# Minibinder designs against an Actinomycetota ABM domain-containing protein

Target sequence: MSESTAFRVMLRMQIKPGMEQDFERVWLEVGDSVTSHPANLGQWLSRSDEEGVYYIVSDWVSEPLFREFETSDRHLQHRQQLHPYRSGGSMTTMHVVAHLRGDGADVTHREWEAAR

Starting binder, 75 residues: MSKISPFSLLSAGYFNDPENADESLEEIKKNFDSLEEIEEALEEALEFIKEKPKYFSEDEIESVKLVLEKVKELQ

A model of the two together, with the target as the first chain:
């Protein structure tokens, strides 16, 4: 049943050299425009081993609800805040078929919040 | 056949600098089966820009137009 299948958006972003720390800070500062949407299940920002490359993973209740957000003024405004840091990008989408929560998840989450 | 929407092309960072239009096209080709499908997607993206122009920079718009021009030349 498609309601139980989360829709995952993965963005590969190339960040302009020297702007990486500013990008990370701005992403955290403006991320609530995405995560406050009732269909957003959360998102991650990860540094790649490839220099200057980041991945954003954003999970949604469904593809139609993501597509409604994608064309909204809120999202267009959000992307304007991140676009100046970017020198390239691409998108991949997925339907999540299973999730197994690991015992270490609460420790890692608390460490991220403490380091803010 | 897997492809991304015209709106995803605009939002995902495929269009940053008109001088990089060749590189943009190469990345876009990875998501489409034909130049005809890319052309259709780029035309729809330009229609979306016309509806909401204040959210797109002139460099982005020019990049989309240049990539579309290249796609038409290759056909």
């Amino acid at each position: 049943m498609s309601e139980s299948t989360a829709f995952r958006v993965m963005l590969r972003m190339q960040i302009k050299p020297g702007m990486e720390q500013d990008f990370e800070r701005v992403w955290l500062e403006v991320g609530d425009s995405v995560t406050s949407h009732p269909a957003n299940l959360g998102q991650w920002l990860s540094r790649s081993d490839e220099e200057g490359v980041y991945y954003i993973v954003s999970d949604w209740v469904s593809e139609p609800l993501f597509r409604e957000f994608e064309t909204s003024d809120r999202h267009l405004q959000h992307r304007q805040q991140l676009h100046p840091y970017r020198s390239g990008g691409s998108m991949t989408t997925m339907h999540v078929v299973a999730h197994l929560r690991g015992d270490g998840a609460d420790v890692t989450h608390r460490e991220w919040e403490a380091a803010r | 056949m897997s492809k991304i929407s015209p709106f995803s092309l605009l939002s995902a960072g495929y269009f940053n600098d008109p001088e990089n239009a060749d590189e943009s096209l190469e990345e876009i080709k990875k998501n489409f089966d034909s130049l005809e499908e890319i052309e259709e997607a780029l035309e729809e993206a330009l229609e979306f820009i016309k509806e909401k122009p204040k959210y797109f920079s002139e460099d982005e718009i020019e990049s989309v137009k240049l990539v579309l021009e290249k796609v038409k030349e290759l056909q």

The site on the ABM domain-containing protein comprised a helical stretch from Phe66 to His83, loop residue Arg86, and strand residues including Ser87 to Met91 and Thr93. The binder met it with its first helix, the following loop, and residues between Phe48 and Glu60. All structures and binding outcomes here were computed, and none was measured. Each design was made from the best one so far, called the baseline.

Design 1. For L10Q, the model expected binding to hold. Leu10, in the binder's first helix, hydrogen-bonded to target Arg79 through its backbone. Glutamine kept that bond and added a backbone bond to target Arg86. The side chain probably mattered little to such contacts. The baseline was unchanged.

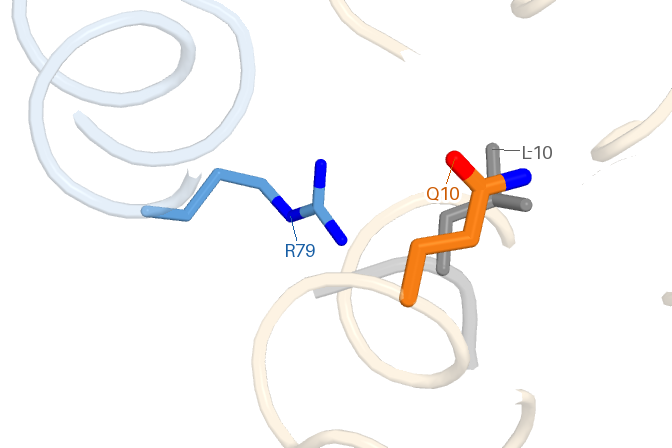
L10Q near target Arg79, with the old side chain in gray, the new one in orange and target residues in blue. Dashes in these pictures mark polar contacts in a single prediction; only those that persist from model to model count as bonds in the text.

Design 2. Relative to the baseline, L10F/N16D was predicted to bind worse. Phe10 lost the backbone bond to target Arg79. In the binder's loop, Asn16 had rested on target Ser87, whereas Asp16 made wider contact, including a salt bridge to target Arg86. However, binder Gly13 and Tyr55 lost backbone bonds to target Gly89 and Arg79, possibly outweighing the new charge pair. Neither substitution was kept.

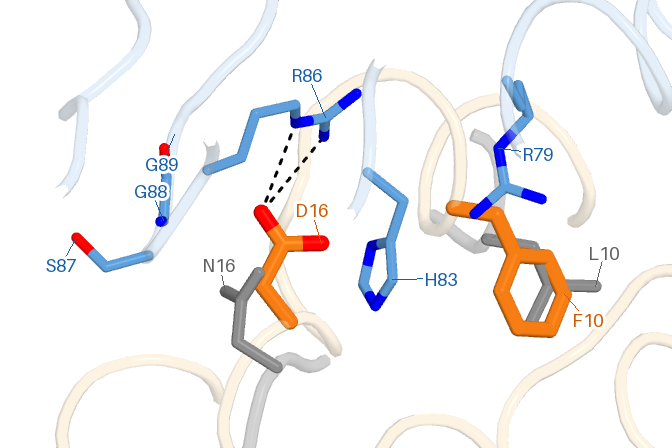
L10F/N16D with target Arg79, His83 and Arg86 to Gly89.

Design 3. Y14D/N16V was computed to be unfavorable. Binder loop residue Tyr14 had lain against target Ser90 and hydrogen-bonded to the Met91 backbone. Asp14 instead engaged target Arg86, Gly88 and Gly89, while Val16 touched Arg86 in place of Ser87. The same Gly13 and Tyr55 backbone bonds disappeared again. This design could not separate the two substitutions, and both were dropped.

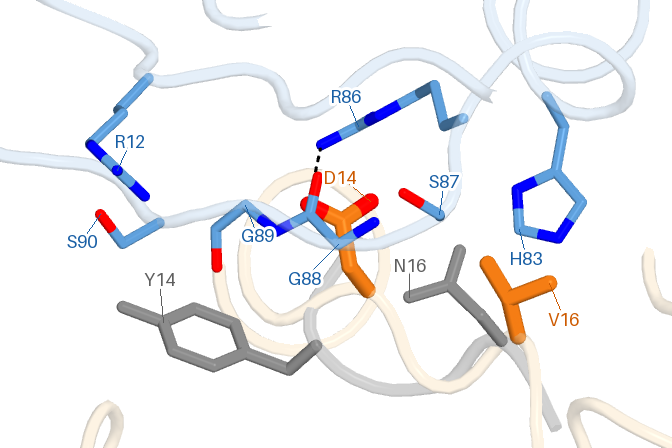
Y14D/N16V with target Arg12, His83 and Arg86 to Ser90.

Design 4. The Y55T/E60Y variant was predicted to be a far weaker binder than the baseline, and the model could not place it reliably. Binder Tyr55 had covered target Asp73, Leu76, Gln77 and Gln80, a patch threonine is probably too small to span. Glu60, in the binder's fourth helix, had formed a salt bridge with target Arg79, which neutral tyrosine cannot do. Either loss could have been responsible.

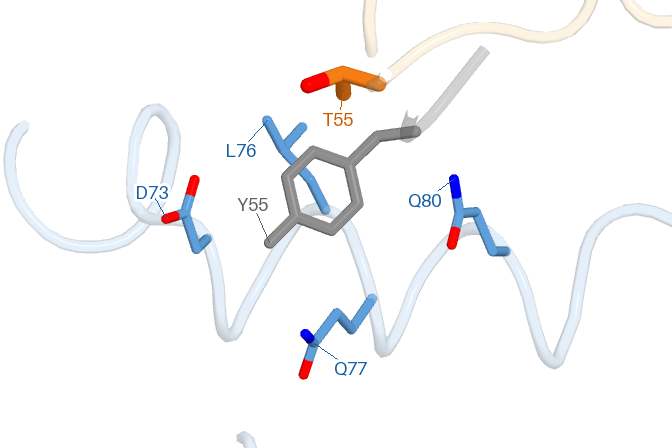
Y55T with target Asp73, Leu76, Gln77 and Gln80.

Design 5. Versus the baseline, E60P bound far worse in the prediction, again without a trustworthy pose. Proline removed the carboxylate that had paired with target Arg79 and lain beside His83. It may also have distorted the binder's helix. Glu60 stayed.

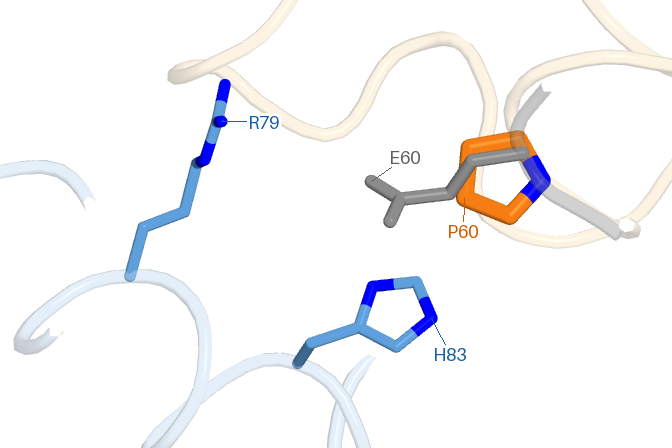
E60P with target Arg79 and His83.

Design 6. For S11Q, the model expected binding to fall. Gln11, in the binder's first helix, kept serine's backbone bond to target Arg86 and reached His75 and Arg79 as well. But binder Tyr14 lost its bond to target Met91, suggesting that the longer side chain shifted the neighboring loop. Ser11 was retained.

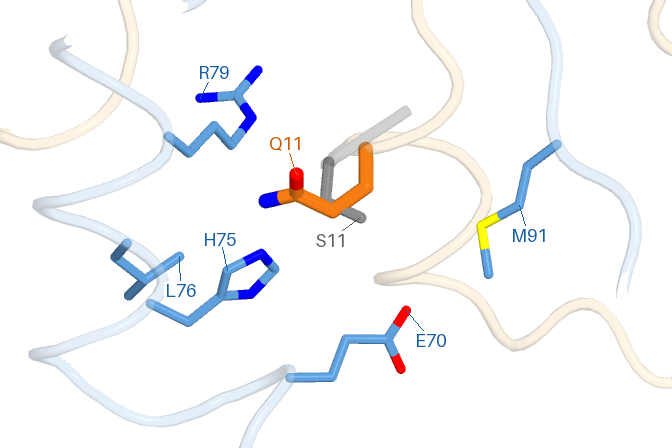
S11Q with target Glu70, His75, Leu76, Arg79 and Met91.

Design 7. Relative to the baseline, F7I probably bound better, according to the model. Both side chains lay against target Glu70 and Thr71 from the binder's first helix, and binder Glu60 gained a hydrogen bond to target His83. A compact aliphatic group may have fitted better than a ring, though the contacts did not establish why. This became the baseline.

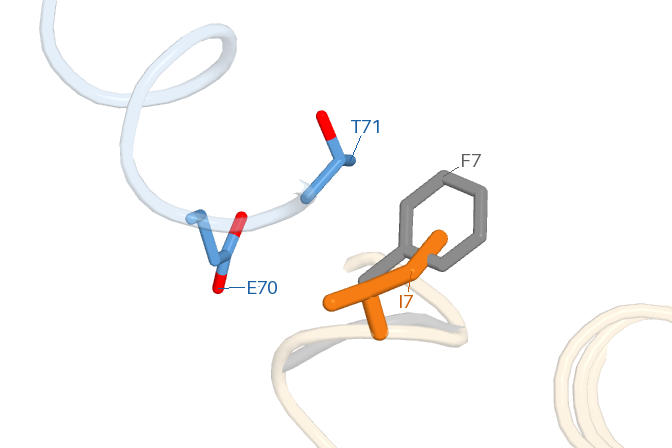
F7I with target Glu70 and Thr71.

Design 8. I7L/N16S had essentially no predicted effect. Leu7 met the same target residues as isoleucine. Ser16 touched target Arg86 and Ser87 but lacked asparagine's bond to the Ser87 backbone. New binder hydrogen bonds to target Ser87 and His83 may have offset losses at Glu70, Thr71 and Leu76. The baseline kept Ile7 and Asn16.

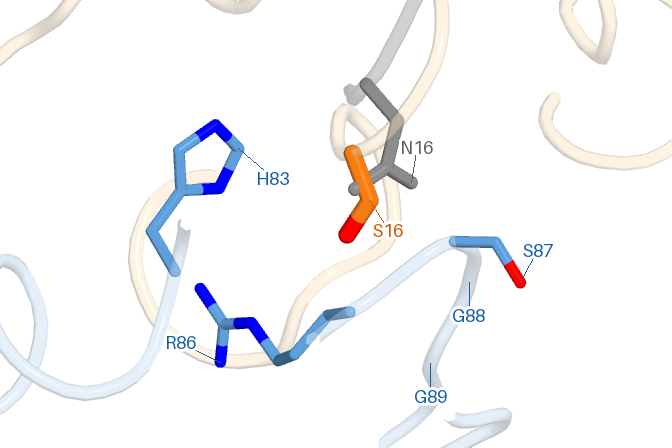
N16S with target His83 and Arg86 to Gly89.

Design 9. The S8D/A12G variant, altered twice in the first helix, was the stronger binder in the model. Binder Ser8 had hydrogen-bonded to target Arg67 and Glu70. Asp8 formed a salt bridge with Arg67, despite the like charge of nearby Glu70. Gly12 gave up alanine's packing on target Ser90 and Met91, kept the backbone pairing with Ser90 and added a bond to Arg86. Binder Ser11 and Phe15 also gained bonds to target Glu70 and His83, respectively. Charge pairing and a closer backbone approach may both have helped, and the pair was carried forward.

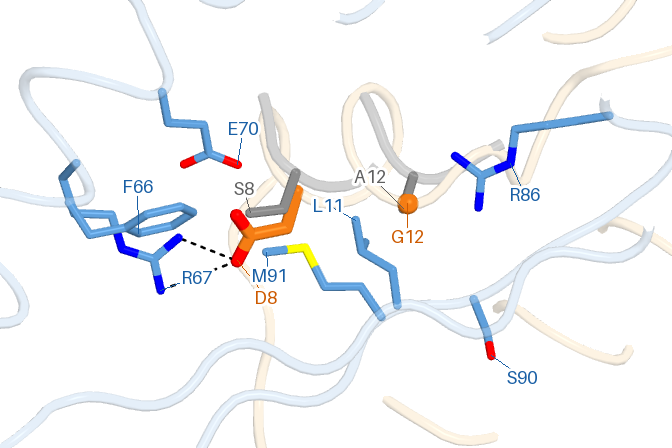
S8D/A12G with target Phe66, Arg67, Glu70, Arg86, Ser90 and Met91.

Design 10. Versus the new baseline, D8V was predicted to bind far worse. Valine sat against target Glu70 and Met91 but could not pair with Arg67. Binder Ser11 and Tyr14 also lost their bonds to Glu70 and Met91. Since serine and aspartate had both engaged Arg67, the position appeared to need a polar partner for it. Asp8 stayed.

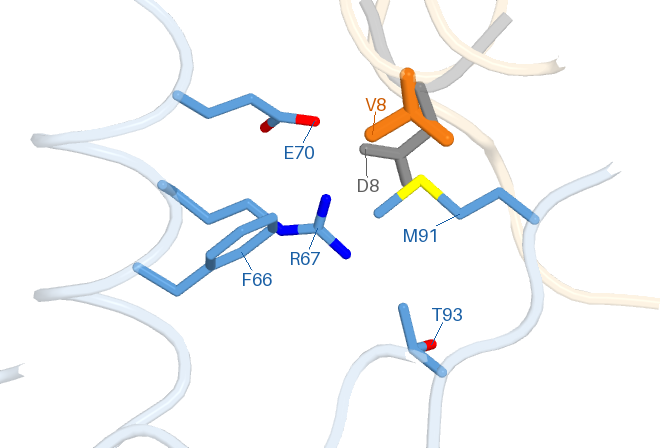
D8V with target Phe66, Arg67, Glu70, Met91 and Thr93.

Design 11. For E60R, the model expected binding to fall sharply and found no dependable pose. The substitution replaced the acidic partner of target Arg79 with another positive charge, plausibly turning attraction into repulsion. It was discarded.

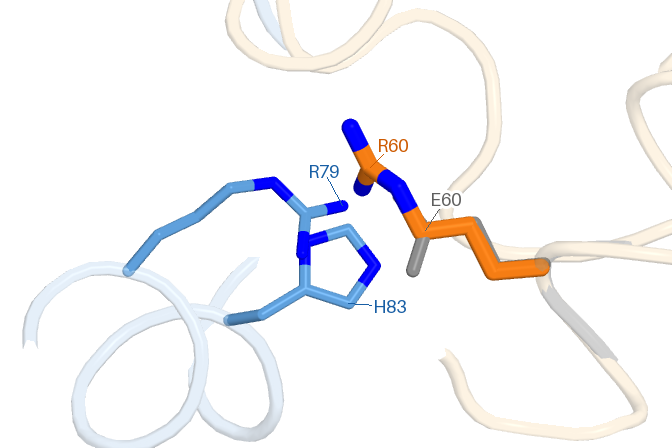
E60R laid onto the earlier design's pose, with target Arg79 and His83.

Design 12. Relative to the baseline, E60W was predicted to bind worse. Tryptophan lay against target Arg79 and His83 without a salt bridge. Despite some new contacts, binder Ser11 and Gly12 lost their backbone bonds to target Arg86, and Phe15 lost its bond to His83. Aromatic packing seemed an incomplete replacement for the charge, and Glu60 remained.

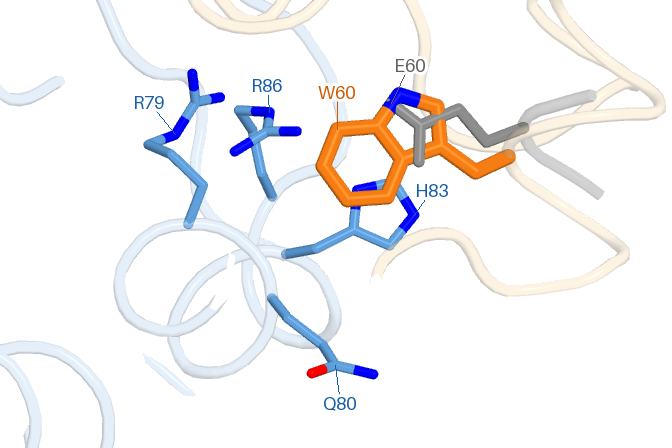
E60W with target Arg79, Gln80, His83 and Arg86.

Design 13. S5A/N16V was computed to be favorable. Binder loop position 5 only grazed target Arg67, whether serine or alanine, and Val16 rested on target Arg86 and Ser87 as asparagine had. Binder Tyr55 gained packing on target Gln80 but lost its bond to Arg79, and Ile7 left target Thr71. These contacts did not explain the improvement or assign it to either substitution. Both entered the baseline.

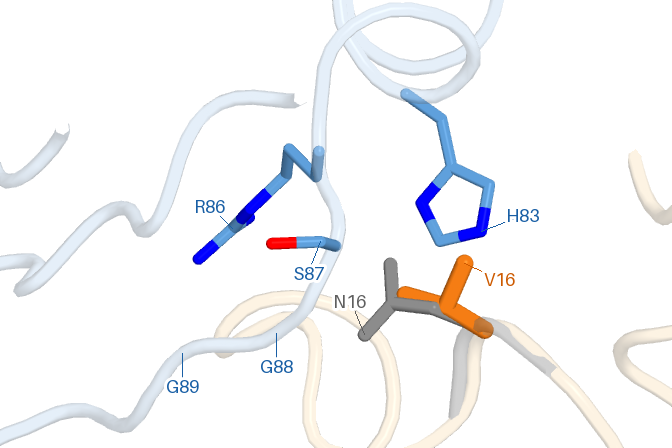
N16V with target His83 and Arg86 to Gly89.

Design 14. The Y14D variant was a much weaker binder than the baseline in the model. Aspartate hardly reached target Gly89 and Ser90, losing tyrosine's packing and its bond to the Met91 backbone. Binder Phe15 also lost its bond to target His83. The result suggested that Y14D had been the liability in design 3. Tyr14 was kept.

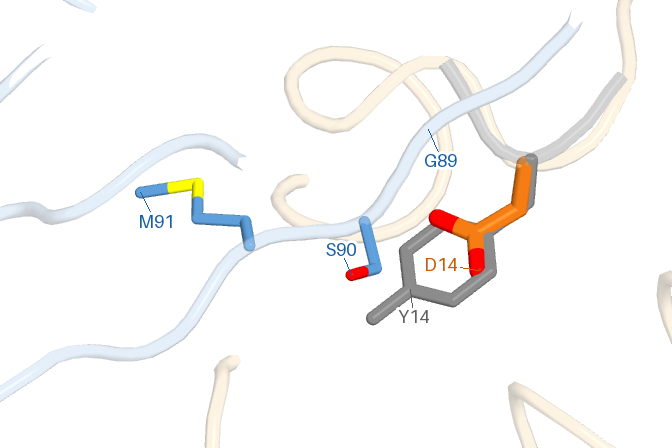
Y14D with target Gly89, Ser90 and Met91.

Design 15. Versus the baseline, E27Q was predicted to bind about equally well. This residue in the binder's second helix only brushed target Ser90 as either acid or amide, so its charge probably contributed little. The substitution was not adopted.

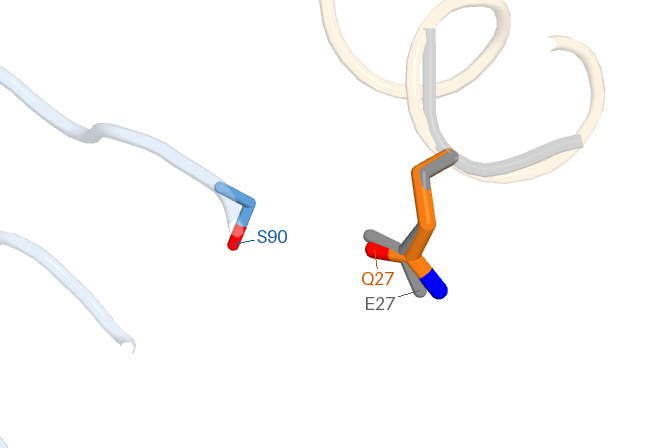
E27Q with target Ser90.

Design 16. For K3E/S11A, the model expected binding to drop. Near the binder's N-terminus, Glu3 lost the backbone bond that lysine had made to target Thr93. Ala11 kept the backbone bond to target Arg86 but had no hydroxyl for Glu70. Either loss could have mattered, and neither substitution was kept.

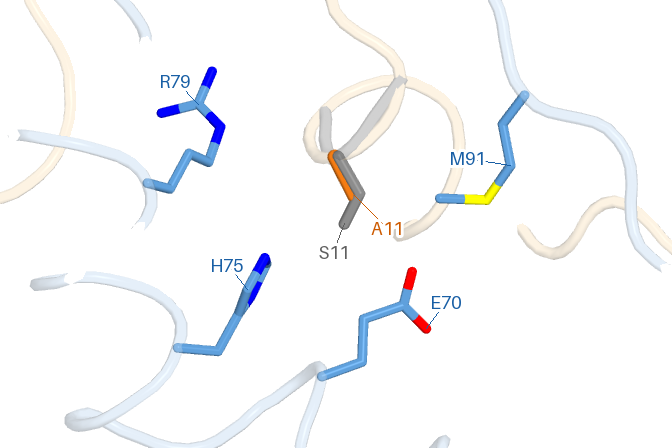
S11A with target Glu70, His75, Arg79 and Met91.

The best overall was design 13, carrying S5A/F7I/S8D/A12G/N16V. It had a confidently modelled interface and was predicted to bind far better than the starting binder.

Final sequence: MSKIAPIDLLSGGYFVDPENADESLEEIKKNFDSLEEIEEALEEALEFIKEKPKYFSEDEIESVKLVLEKVKELQ

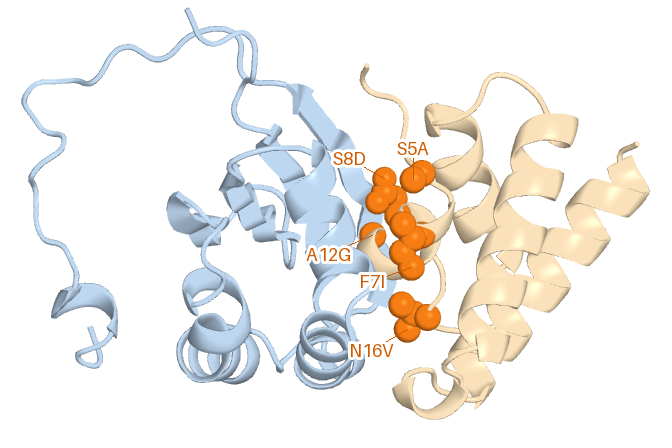
The final complex, with the target in pale blue, the binder in pale orange and side chains that differ from the start as orange spheres.

The predictions favored a binder that paired acidic side chains with two target arginines, Asp8 with Arg67 and Glu60 with Arg79. Between them ran backbone hydrogen bonds from binder residues 10 to 15 to target Arg79, His83, Arg86, Gly89 and Ser90. This segment did best with small residues at 11 and 12 (serine, whose hydroxyl met target Glu70, and glycine) and with Tyr14 reaching the target's Met91 backbone. Binder position 7 suited an aliphatic side chain. Binder Phe48, Lys52 and Tyr55 covered the area around target Leu76, though none was tested alone. Position 16 accepted several residues, and position 27 appeared peripheral.

The predictions argued against replacing Glu60 or putting valine at 8, glutamine at 11 or aspartate at 14. Added contacts, even salt bridges to target Arg86, brought no predicted benefit in designs that lost the backbone pairing with target Gly89.